Biochemist: A strand tyrosine sits amid our site on the target, a KOW domain-containing protein from Bacteroidales, with both chains of an antibody Fv reaching toward it.

The target sequence is: MATAKFKTNDRVTIVSNSLQPQYKGKVGKIKKVYASFSDNDAEEREFFYRVEVDNTVLKGIACDSDLQPA

The starting Fv is: VH: EVQLLESGGGVVQPGGSLRLSCAASGFTFSNHNMNWVRQAPGRGLEWVSAISSDGSSTYYADSVKGRFTISRDNSKNTLYLQMNSLRAEDTAVYYCAKETTLTSYDGDLGFLSYWGQGTLVTVSS VL: DIVMTQSPLSLPVTPGEPASISCRSSQSLDNDDGVGVLDWYLQKPGQSPQLLIYLAYRRASGVPDRFSGSGSGTDFTLKISRVEAEDVGVYYCMQSRQIPPTFGQGTRLEIK

The predicted pose of the binder on its target:
Amino acid sequence: MATAKFKTNDRVTIVSNSLQPQYKGKVGKIKKVYASFSDNDAEEREFFYRVEVDNTVLKGIACDSDLQPA
Amino acid sequence: EVQLLESGGGVVQPGGSLRLSCAASGFTFSNHNMNWVRQAPGRGLEWVSAISSDGSSTYYADSVKGRFTISRDNSKNTLYLQMNSLRAEDTAVYYCAKETTLTSYDGDLGFLSYWGQGTLVTVSS
Amino acid sequence: DIVMTQSPLSLPVTPGEPASISCRSSQSLDNDDGVGVLDWYLQKPGQSPQLLIYLAYRRASGVPDRFSGSGSGTDFTLKISRVEAEDVGVYYCMQSRQIPPTFGQGTRLEIK
Repeated sequence: MATAKFKTNDRVTIVSNSLQPQYKGKVGKIKKVYASFSDNDAEEREFFYRVEVDNTVLKGIACDSDLQPA
Repeated sequence: EVQLLESGGGVVQPGGSLRLSCAASGFTFSNHNMNWVRQAPGRGLEWVSAISSDGSSTYYADSVKGRFTISRDNSKNTLYLQMNSLRAEDTAVYYCAKETTLTSYDGDLGFLSYWGQGTLVTVSS
Repeated sequence: DIVMTQSPLSLPVTPGEPASISCRSSQSLDNDDGVGVLDWYLQKPGQSPQLLIYLAYRRASGVPDRFSGSGSGTDFTLKISRVEAEDVGVYYCMQSRQIPPTFGQGTRLEIK
């Protein structure tokens, strides 16, 4: 079973956020991780995240490609 | 490739019964909640029923409670809808829909990621 | 039940121009984490519905980036930056914040 690229409290840089583009390039912290089963592979998981910047949890839910390690 | 294929639709008189089937392929059926959504001719979409991935929980719209039964057979990758006591207002195309569920320790978020082609049910005297 | 109200119900658009569809709910669709539990579907003529946008703003796989979703609480918007002929169809919003899930009435987008 695949594991999440990021875990709670990891620091990340926001690569994209179409809902709140002012946060692109900011460093945030992972607040919550969601897992989903992949449509194409029985054991593959996809992961999504809630991210906090300066005590503000960002709107929406980020995928792996929206974030990179800080 | 996710595929959902509904069957079992047809013409039936009021008070009659039909059983719809939805054959699933291209994904691990037993990992996903499944839903039925219907659309009366020329009308909008109406959610009908849902069943959890393991079949332990079922949910129904008030308009069909007591008359419709959702079920699944995970060994056959098939979703079912048993429709009894059919009424004219049940006339619709019935869609099978695969749910994608984002799961966390304290809650789930779901949406209908793939839909079948639909099967027409006509209830007429 | 949460009532979903779409506007406009009919939307004629000139190709290449933007389009905007509003969806309002009778109760907040934000969950405890502030995620708007609102999805958008497109039903093209003669086809079954297909997912466009989930959780207010995330595009489903294969959906062009000219489609975008926004909003929170009780007000949500779907935008198409430049309408193409293949975008013709009926657009539905759907809430899954509470059972039963409910749909808006639909917005018919057509080329004028």

Structural biologist: That tyrosine is Y34. H: and L: mark the binder's heavy and light chains, each numbered sequentially; target residues have no prefix. All structures and binding effects here are computed predictions, not experimental findings.

Biochemist: H:S104 contacts V33 and Y34, L:D33 contacts K32, Y34 and R50, and L:L55 rests against I61. Does H:S104Y/L:D33N/L:L55H strengthen the hold on the target?

Structural biologist: No, predicted binding is far weaker. The variant has no reliable placement, and no single replacement can be blamed.

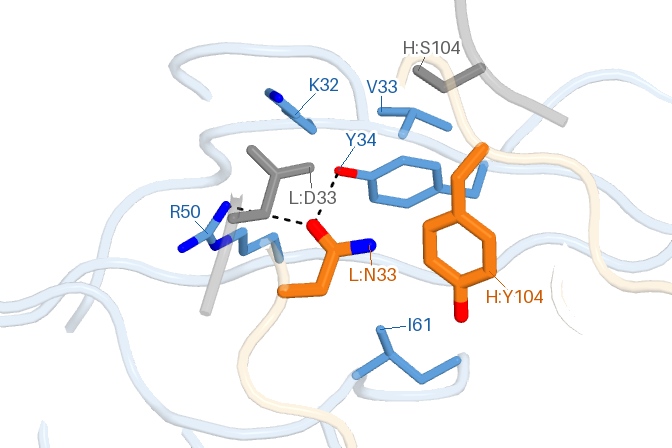
L:D33N and H:S104Y near target K32, Y34 and R50, with old side chains gray, new ones orange and target residues blue. In every panel, a dashed line is a polar contact in that particular model; some don't hold up in repeat predictions, and the text doesn't count them.

Biochemist: H:Y105, in CDR-H3, makes no steady contact. Will H:Y105G let the binder engage more strongly?

Structural biologist: No, about as strongly in the model. Glycine makes none either, so the ring seems dispensable, although H:S104 loses its hydrogen bond to V33.

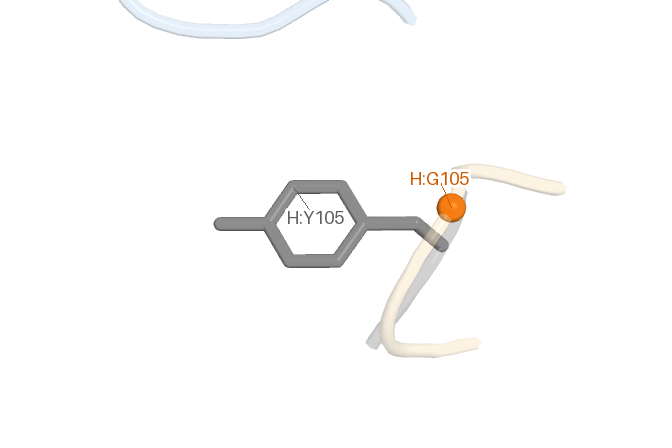
H:Y105G, with no target residue close enough to draw.

Biochemist: Nearby H:L102 nestles against Y34, S36 and F48. What does H:L102V do to binding?

Structural biologist: It is predicted to weaken it. The pose becomes uncertain; perhaps valine is too short for that aromatic patch.

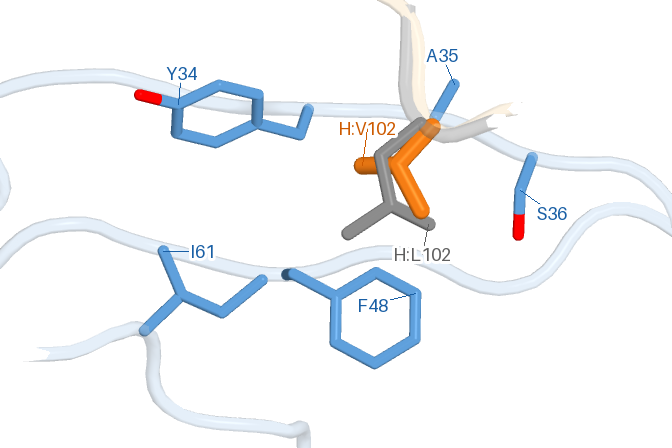
H:L102V beside target Y34, S36 and F48.

Biochemist: H:D106 forms a salt bridge with K32. Does H:D106K make this a weaker binder?

Structural biologist: Yes, weaker by prediction. Lysine only grazes K32, probably trading attraction for repulsion.

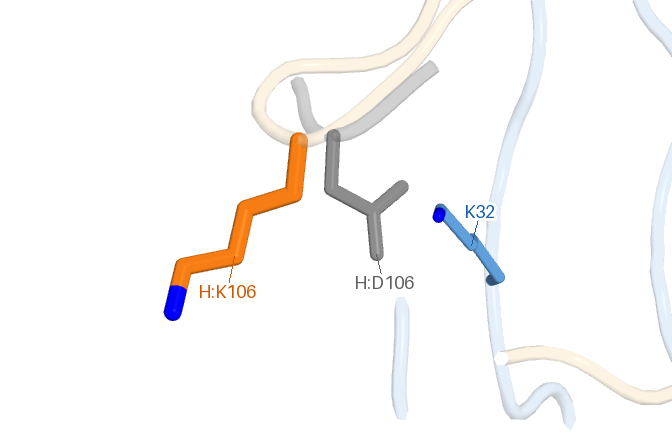
H:D106K beside target K32.

Biochemist: In CDR-L2, L:Y57 lies against L19 and G60 and hydrogen-bonds to the I61 backbone. Does L:Y57D strengthen the hold?

Structural biologist: Yes, it strengthens predicted binding and joins the parent sequence. Aspartate gives up G60 and I61, keeps L19 and hydrogen-bonds to S18. A short acceptor may suit that loop better.

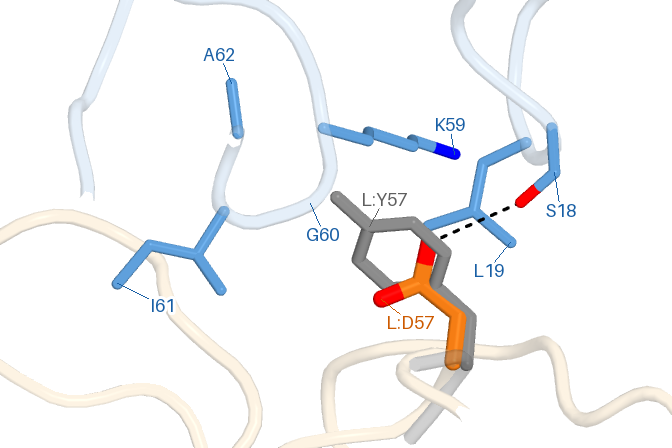
L:Y57D among target S18, L19, G60 and I61.

Biochemist: H:T101 skims A35 and S36, H:L102 occupies its aromatic patch, and framework L:Y54 brushes F48. Will H:T101S/H:L102Y/L:Y54A engage more strongly?

Structural biologist: No, far less strongly in the model. The serine backbone bonds to S36 and tyrosine adds I61, while alanine loses F48 and L:R58 stops leaning on I61. Crowding is possible, but the effects cannot be separated.

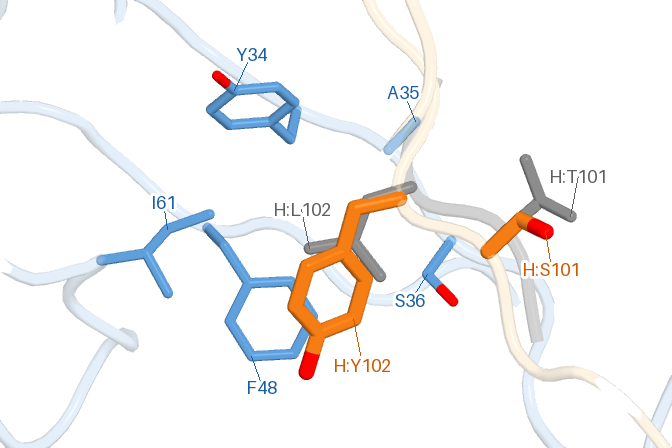
H:L102Y and H:T101S near target Y34, S36, F48 and I61.

Biochemist: H:H32, in CDR-H1, lightly touches F37, S38 and D39. What does H:H32Y do?

Structural biologist: It weakens computed binding. Tyrosine meets F37 and bonds to the S38 backbone, and H:S104 gains K32, so the contacts don't explain the loss.

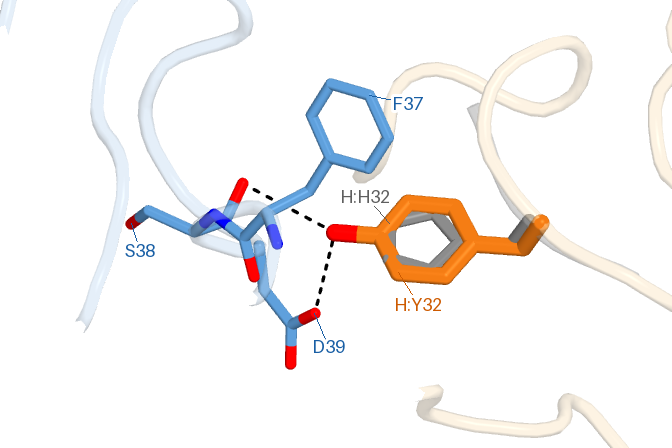
H:H32Y beside target F37, S38 and D39.

Biochemist: H:F27 touches D39, and H:L109 touches Y34. L:R58 contacts I61 and C63 and pairs with D66. Does H:F27H/H:L109K/L:R58K make a weaker binder?

Structural biologist: Yes, far weaker by prediction, with no dependable pose. Losing the hydrophobic leucine beside Y34 might contribute, but nothing isolates it.

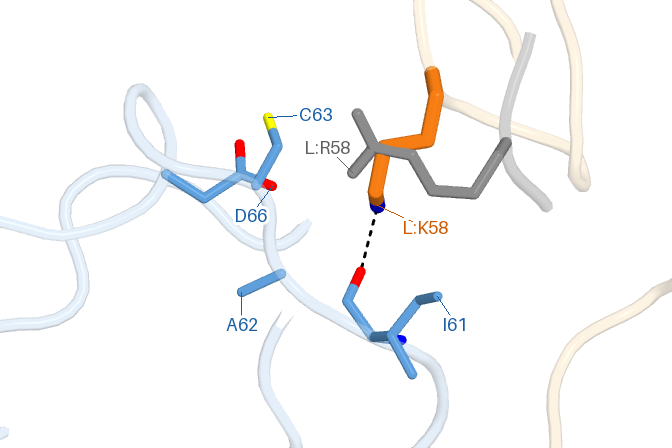
L:R58K near target I61, C63 and D66.

Biochemist: H:S56, in CDR-H2, has no stable contact. Does H:S56D strengthen the hold?

Structural biologist: No, predicted binding stays roughly where it was. Aspartate finds no partner either, presumably being too distant.

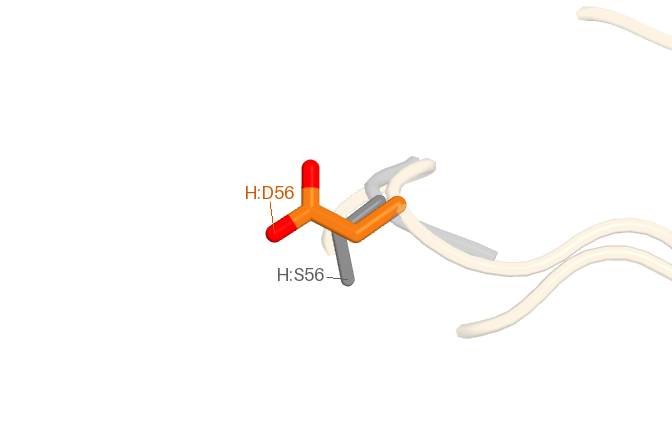
H:S56D, with no target residue within drawing range.

Biochemist: L:A56, in CDR-L2, also lacks a steady partner. Will L:A56I engage more strongly?

Structural biologist: Yes, more strongly in the model, so the parent sequence takes it. Isoleucine reaches L19, probably burying hydrophobic surface that alanine cannot.

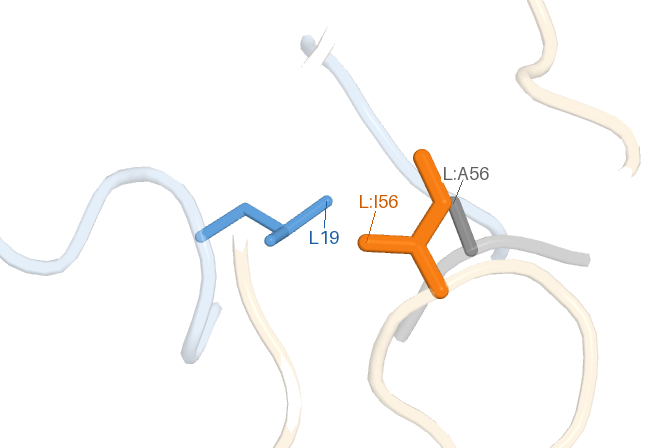
L:A56I beside target L19.

Biochemist: L:R58 bonds to the I61 backbone, touches C63 and pairs with D66. What does L:R58K do alone?

Structural biologist: Nothing notable; computed binding holds steady. Lysine loses C63 but keeps the hydrogen bond and salt bridge, suggesting either positive residue serves. The parent sequence retains arginine.

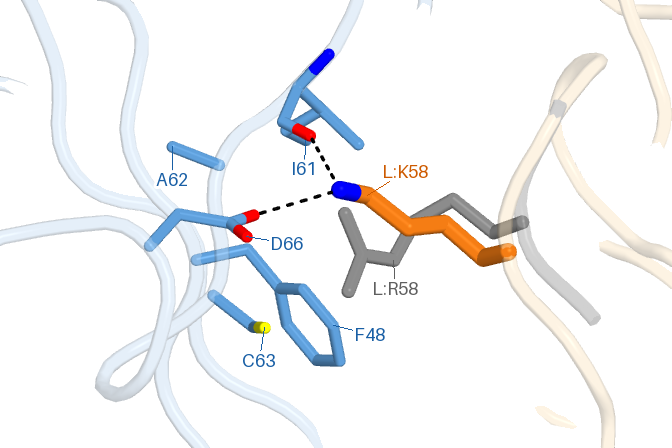
L:R58K near target I61, C63 and D66.

Biochemist: H:H32 now rests against F37. Does H:H32Y make this parent sequence a weaker binder?

Structural biologist: No, predicted binding is essentially unchanged. Tyrosine keeps F37 and adds hydrogen bonds to the S38 backbone and D39, yet it helps in neither background, and histidine stays.

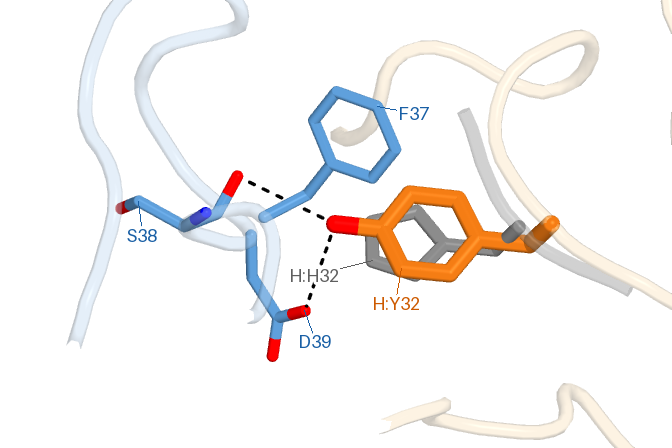
H:H32Y near target F37, S38 and D39.

Biochemist: H:T101 only skims A35 and S36. Does H:T101P strengthen the hold?

Structural biologist: No, predicted binding gets far weaker. Proline touches F37 and its backbone bonds to S36, and hydrogen bonds to D39 and E43 appear elsewhere. But H:K98 loses its D39 salt bridge and H:N31 leaves F37, suggesting the rigid ring distorts CDR-H3 and shifts the interface.

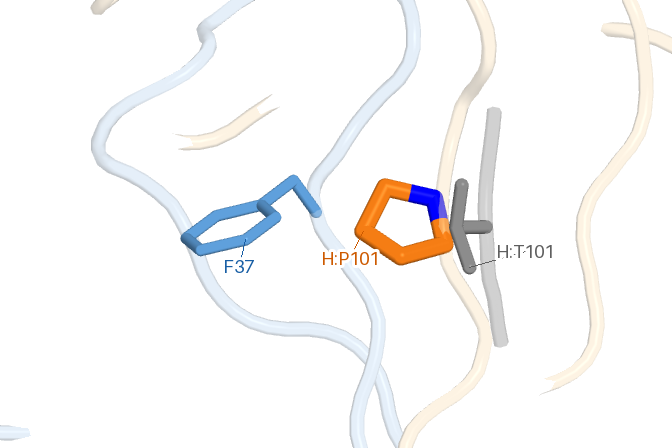
H:T101P beside target F37.

Biochemist: H:G107 grazes Y34, L:G34 grazes R50, and L:I99 has no steady contact. Will H:G107S/L:G34K/L:I99K engage more strongly?

Structural biologist: Yes, more strongly in the model, and all three enter the parent sequence. None makes a firm contact. L:V35 gains G60, while L:D33 loses its bonds to K32 and Y34. Replacing glycines may steady the loops, but the contacts neither explain the gain nor assign credit.

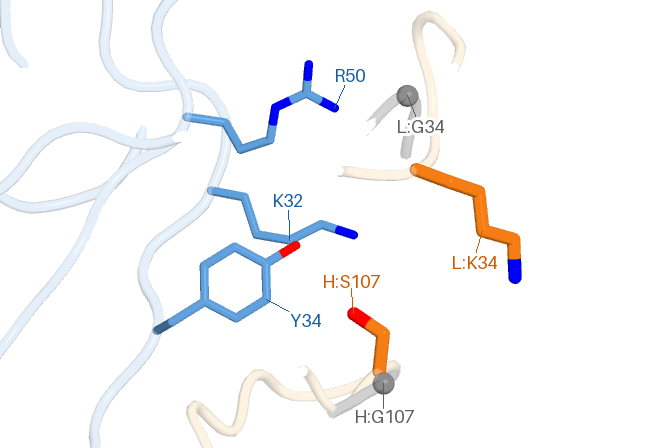
H:G107S and L:G34K near target K32, Y34 and R50.

Biochemist: L:K34 brushes R50, L:D57 contacts S18 and L19, and L:R58 holds I61 and D66. What does L:K34G/L:D57Y/L:R58K do?

Structural biologist: It greatly weakens predicted binding. Tyrosine trades S18 for G60 and I61, and L:D33 regains K32, but L:I56 leaves L19 and L:V35 leaves G60. L:R58K keeps its bonds and was neutral earlier, so the two reversions are likelier causes.

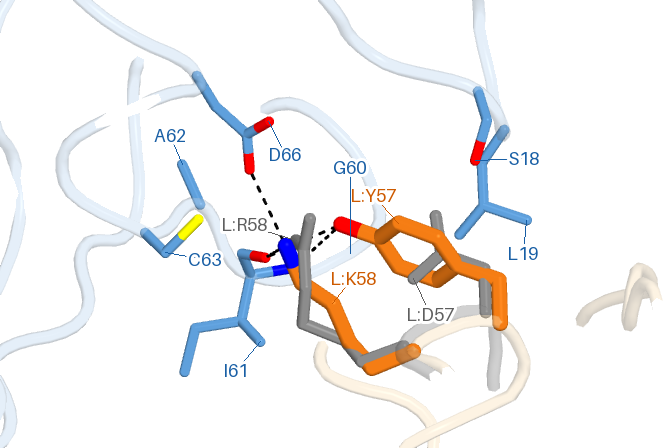
L:R58K and L:D57Y near target S18, L19, I61 and D66.

Biochemist: H:S107 lightly touches K32 and Y34, L:N31 skims R50, and L:D33 skims K32 and R50. Does H:S107V/L:N31D/L:D33W make a weaker binder?

Structural biologist: Yes, weaker by prediction. Valine stays marginal, the new aspartate pairs with R50, and tryptophan spreads over K31, K32, R50 and V57. These added contacts leave the loss unexplained.

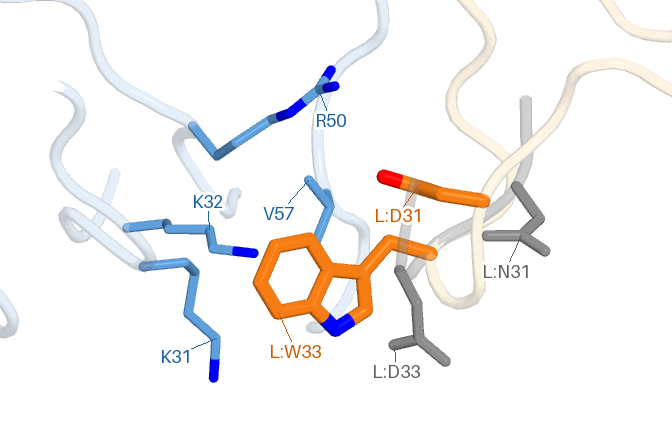
L:D33W and L:N31D near target K31, K32, R50 and V57.

Biochemist: L:R58 still bonds to I61 and D66. Does L:R58N strengthen the hold?

Structural biologist: No, predicted binding is far weaker. Asparagine loses both bonds, and L:V35 leaves G60, though H:S107 and L:D33 pick up bonds to K32. Since lysine is tolerated, length and positive charge probably matter.

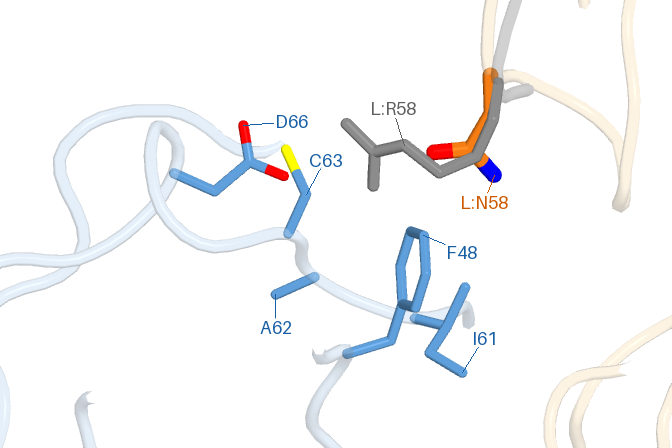
L:R58N near target I61 and D66.

Biochemist: L:D30, in CDR-L1, just brushes K59. Will L:D30E engage more strongly?

Structural biologist: No, about as strongly in the model. Glutamate also only brushes K59, so its extra length apparently adds nothing.

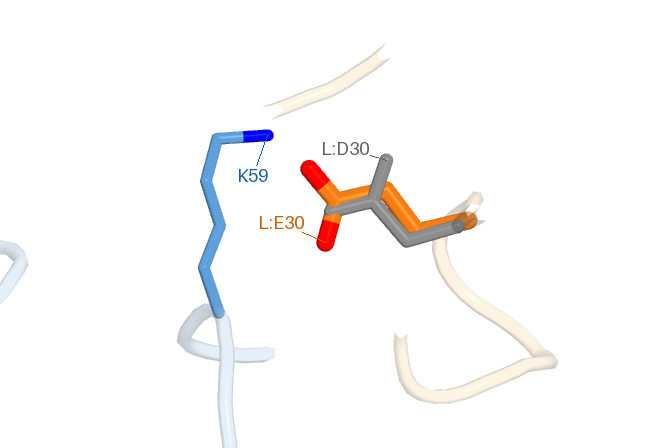
L:D30E beside target K59.

Biochemist: Which design is best overall?

Structural biologist: The one carrying H:G107S/L:G34K/L:A56I/L:Y57D/L:I99K. It has a confidently modelled interface and far stronger predicted binding than the start.

Its sequence is: VH: EVQLLESGGGVVQPGGSLRLSCAASGFTFSNHNMNWVRQAPGRGLEWVSAISSDGSSTYYADSVKGRFTISRDNSKNTLYLQMNSLRAEDTAVYYCAKETTLTSYDSDLGFLSYWGQGTLVTVSS VL: DIVMTQSPLSLPVTPGEPASISCRSSQSLDNDDKVGVLDWYLQKPGQSPQLLIYLIDRRASGVPDRFSGSGSGTDFTLKISRVEAEDVGVYYCMQSRQKPPTFGQGTRLEIK

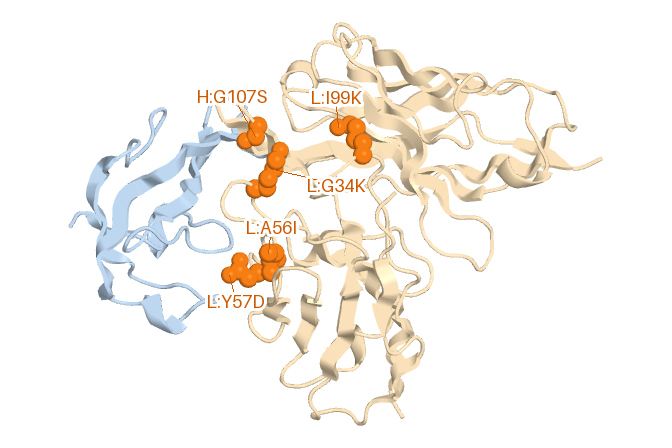
The final complex, with the target pale blue, the binder pale orange and side chains that differ from the start as orange spheres.

Biochemist: So what does this target want from a binder?

Structural biologist: The predictions favor CDR-H3 lying along the strand around Y34, with leucine at H:102 against Y34 and F48 and an acid at H:106 facing K32. H:T103, H:S104 and H:L109 also line that strand, and H:K98 pairs with D39, though none is tested alone.

In CDR-L2, they favor a larger hydrophobic side chain at L:56 against L19, aspartate at L:57 for S18, and arginine or lysine at L:58 for D66 and the I61 backbone. H:S107, L:K34 and L:K99 are supported only as a group.

They argue against shortening H:L102 to valine, reversing the charge at H:106, putting proline at H:101 or placing a short neutral residue at L:58. Extra contacts alone, as with tyrosine at H:32, do not guarantee stronger predicted binding.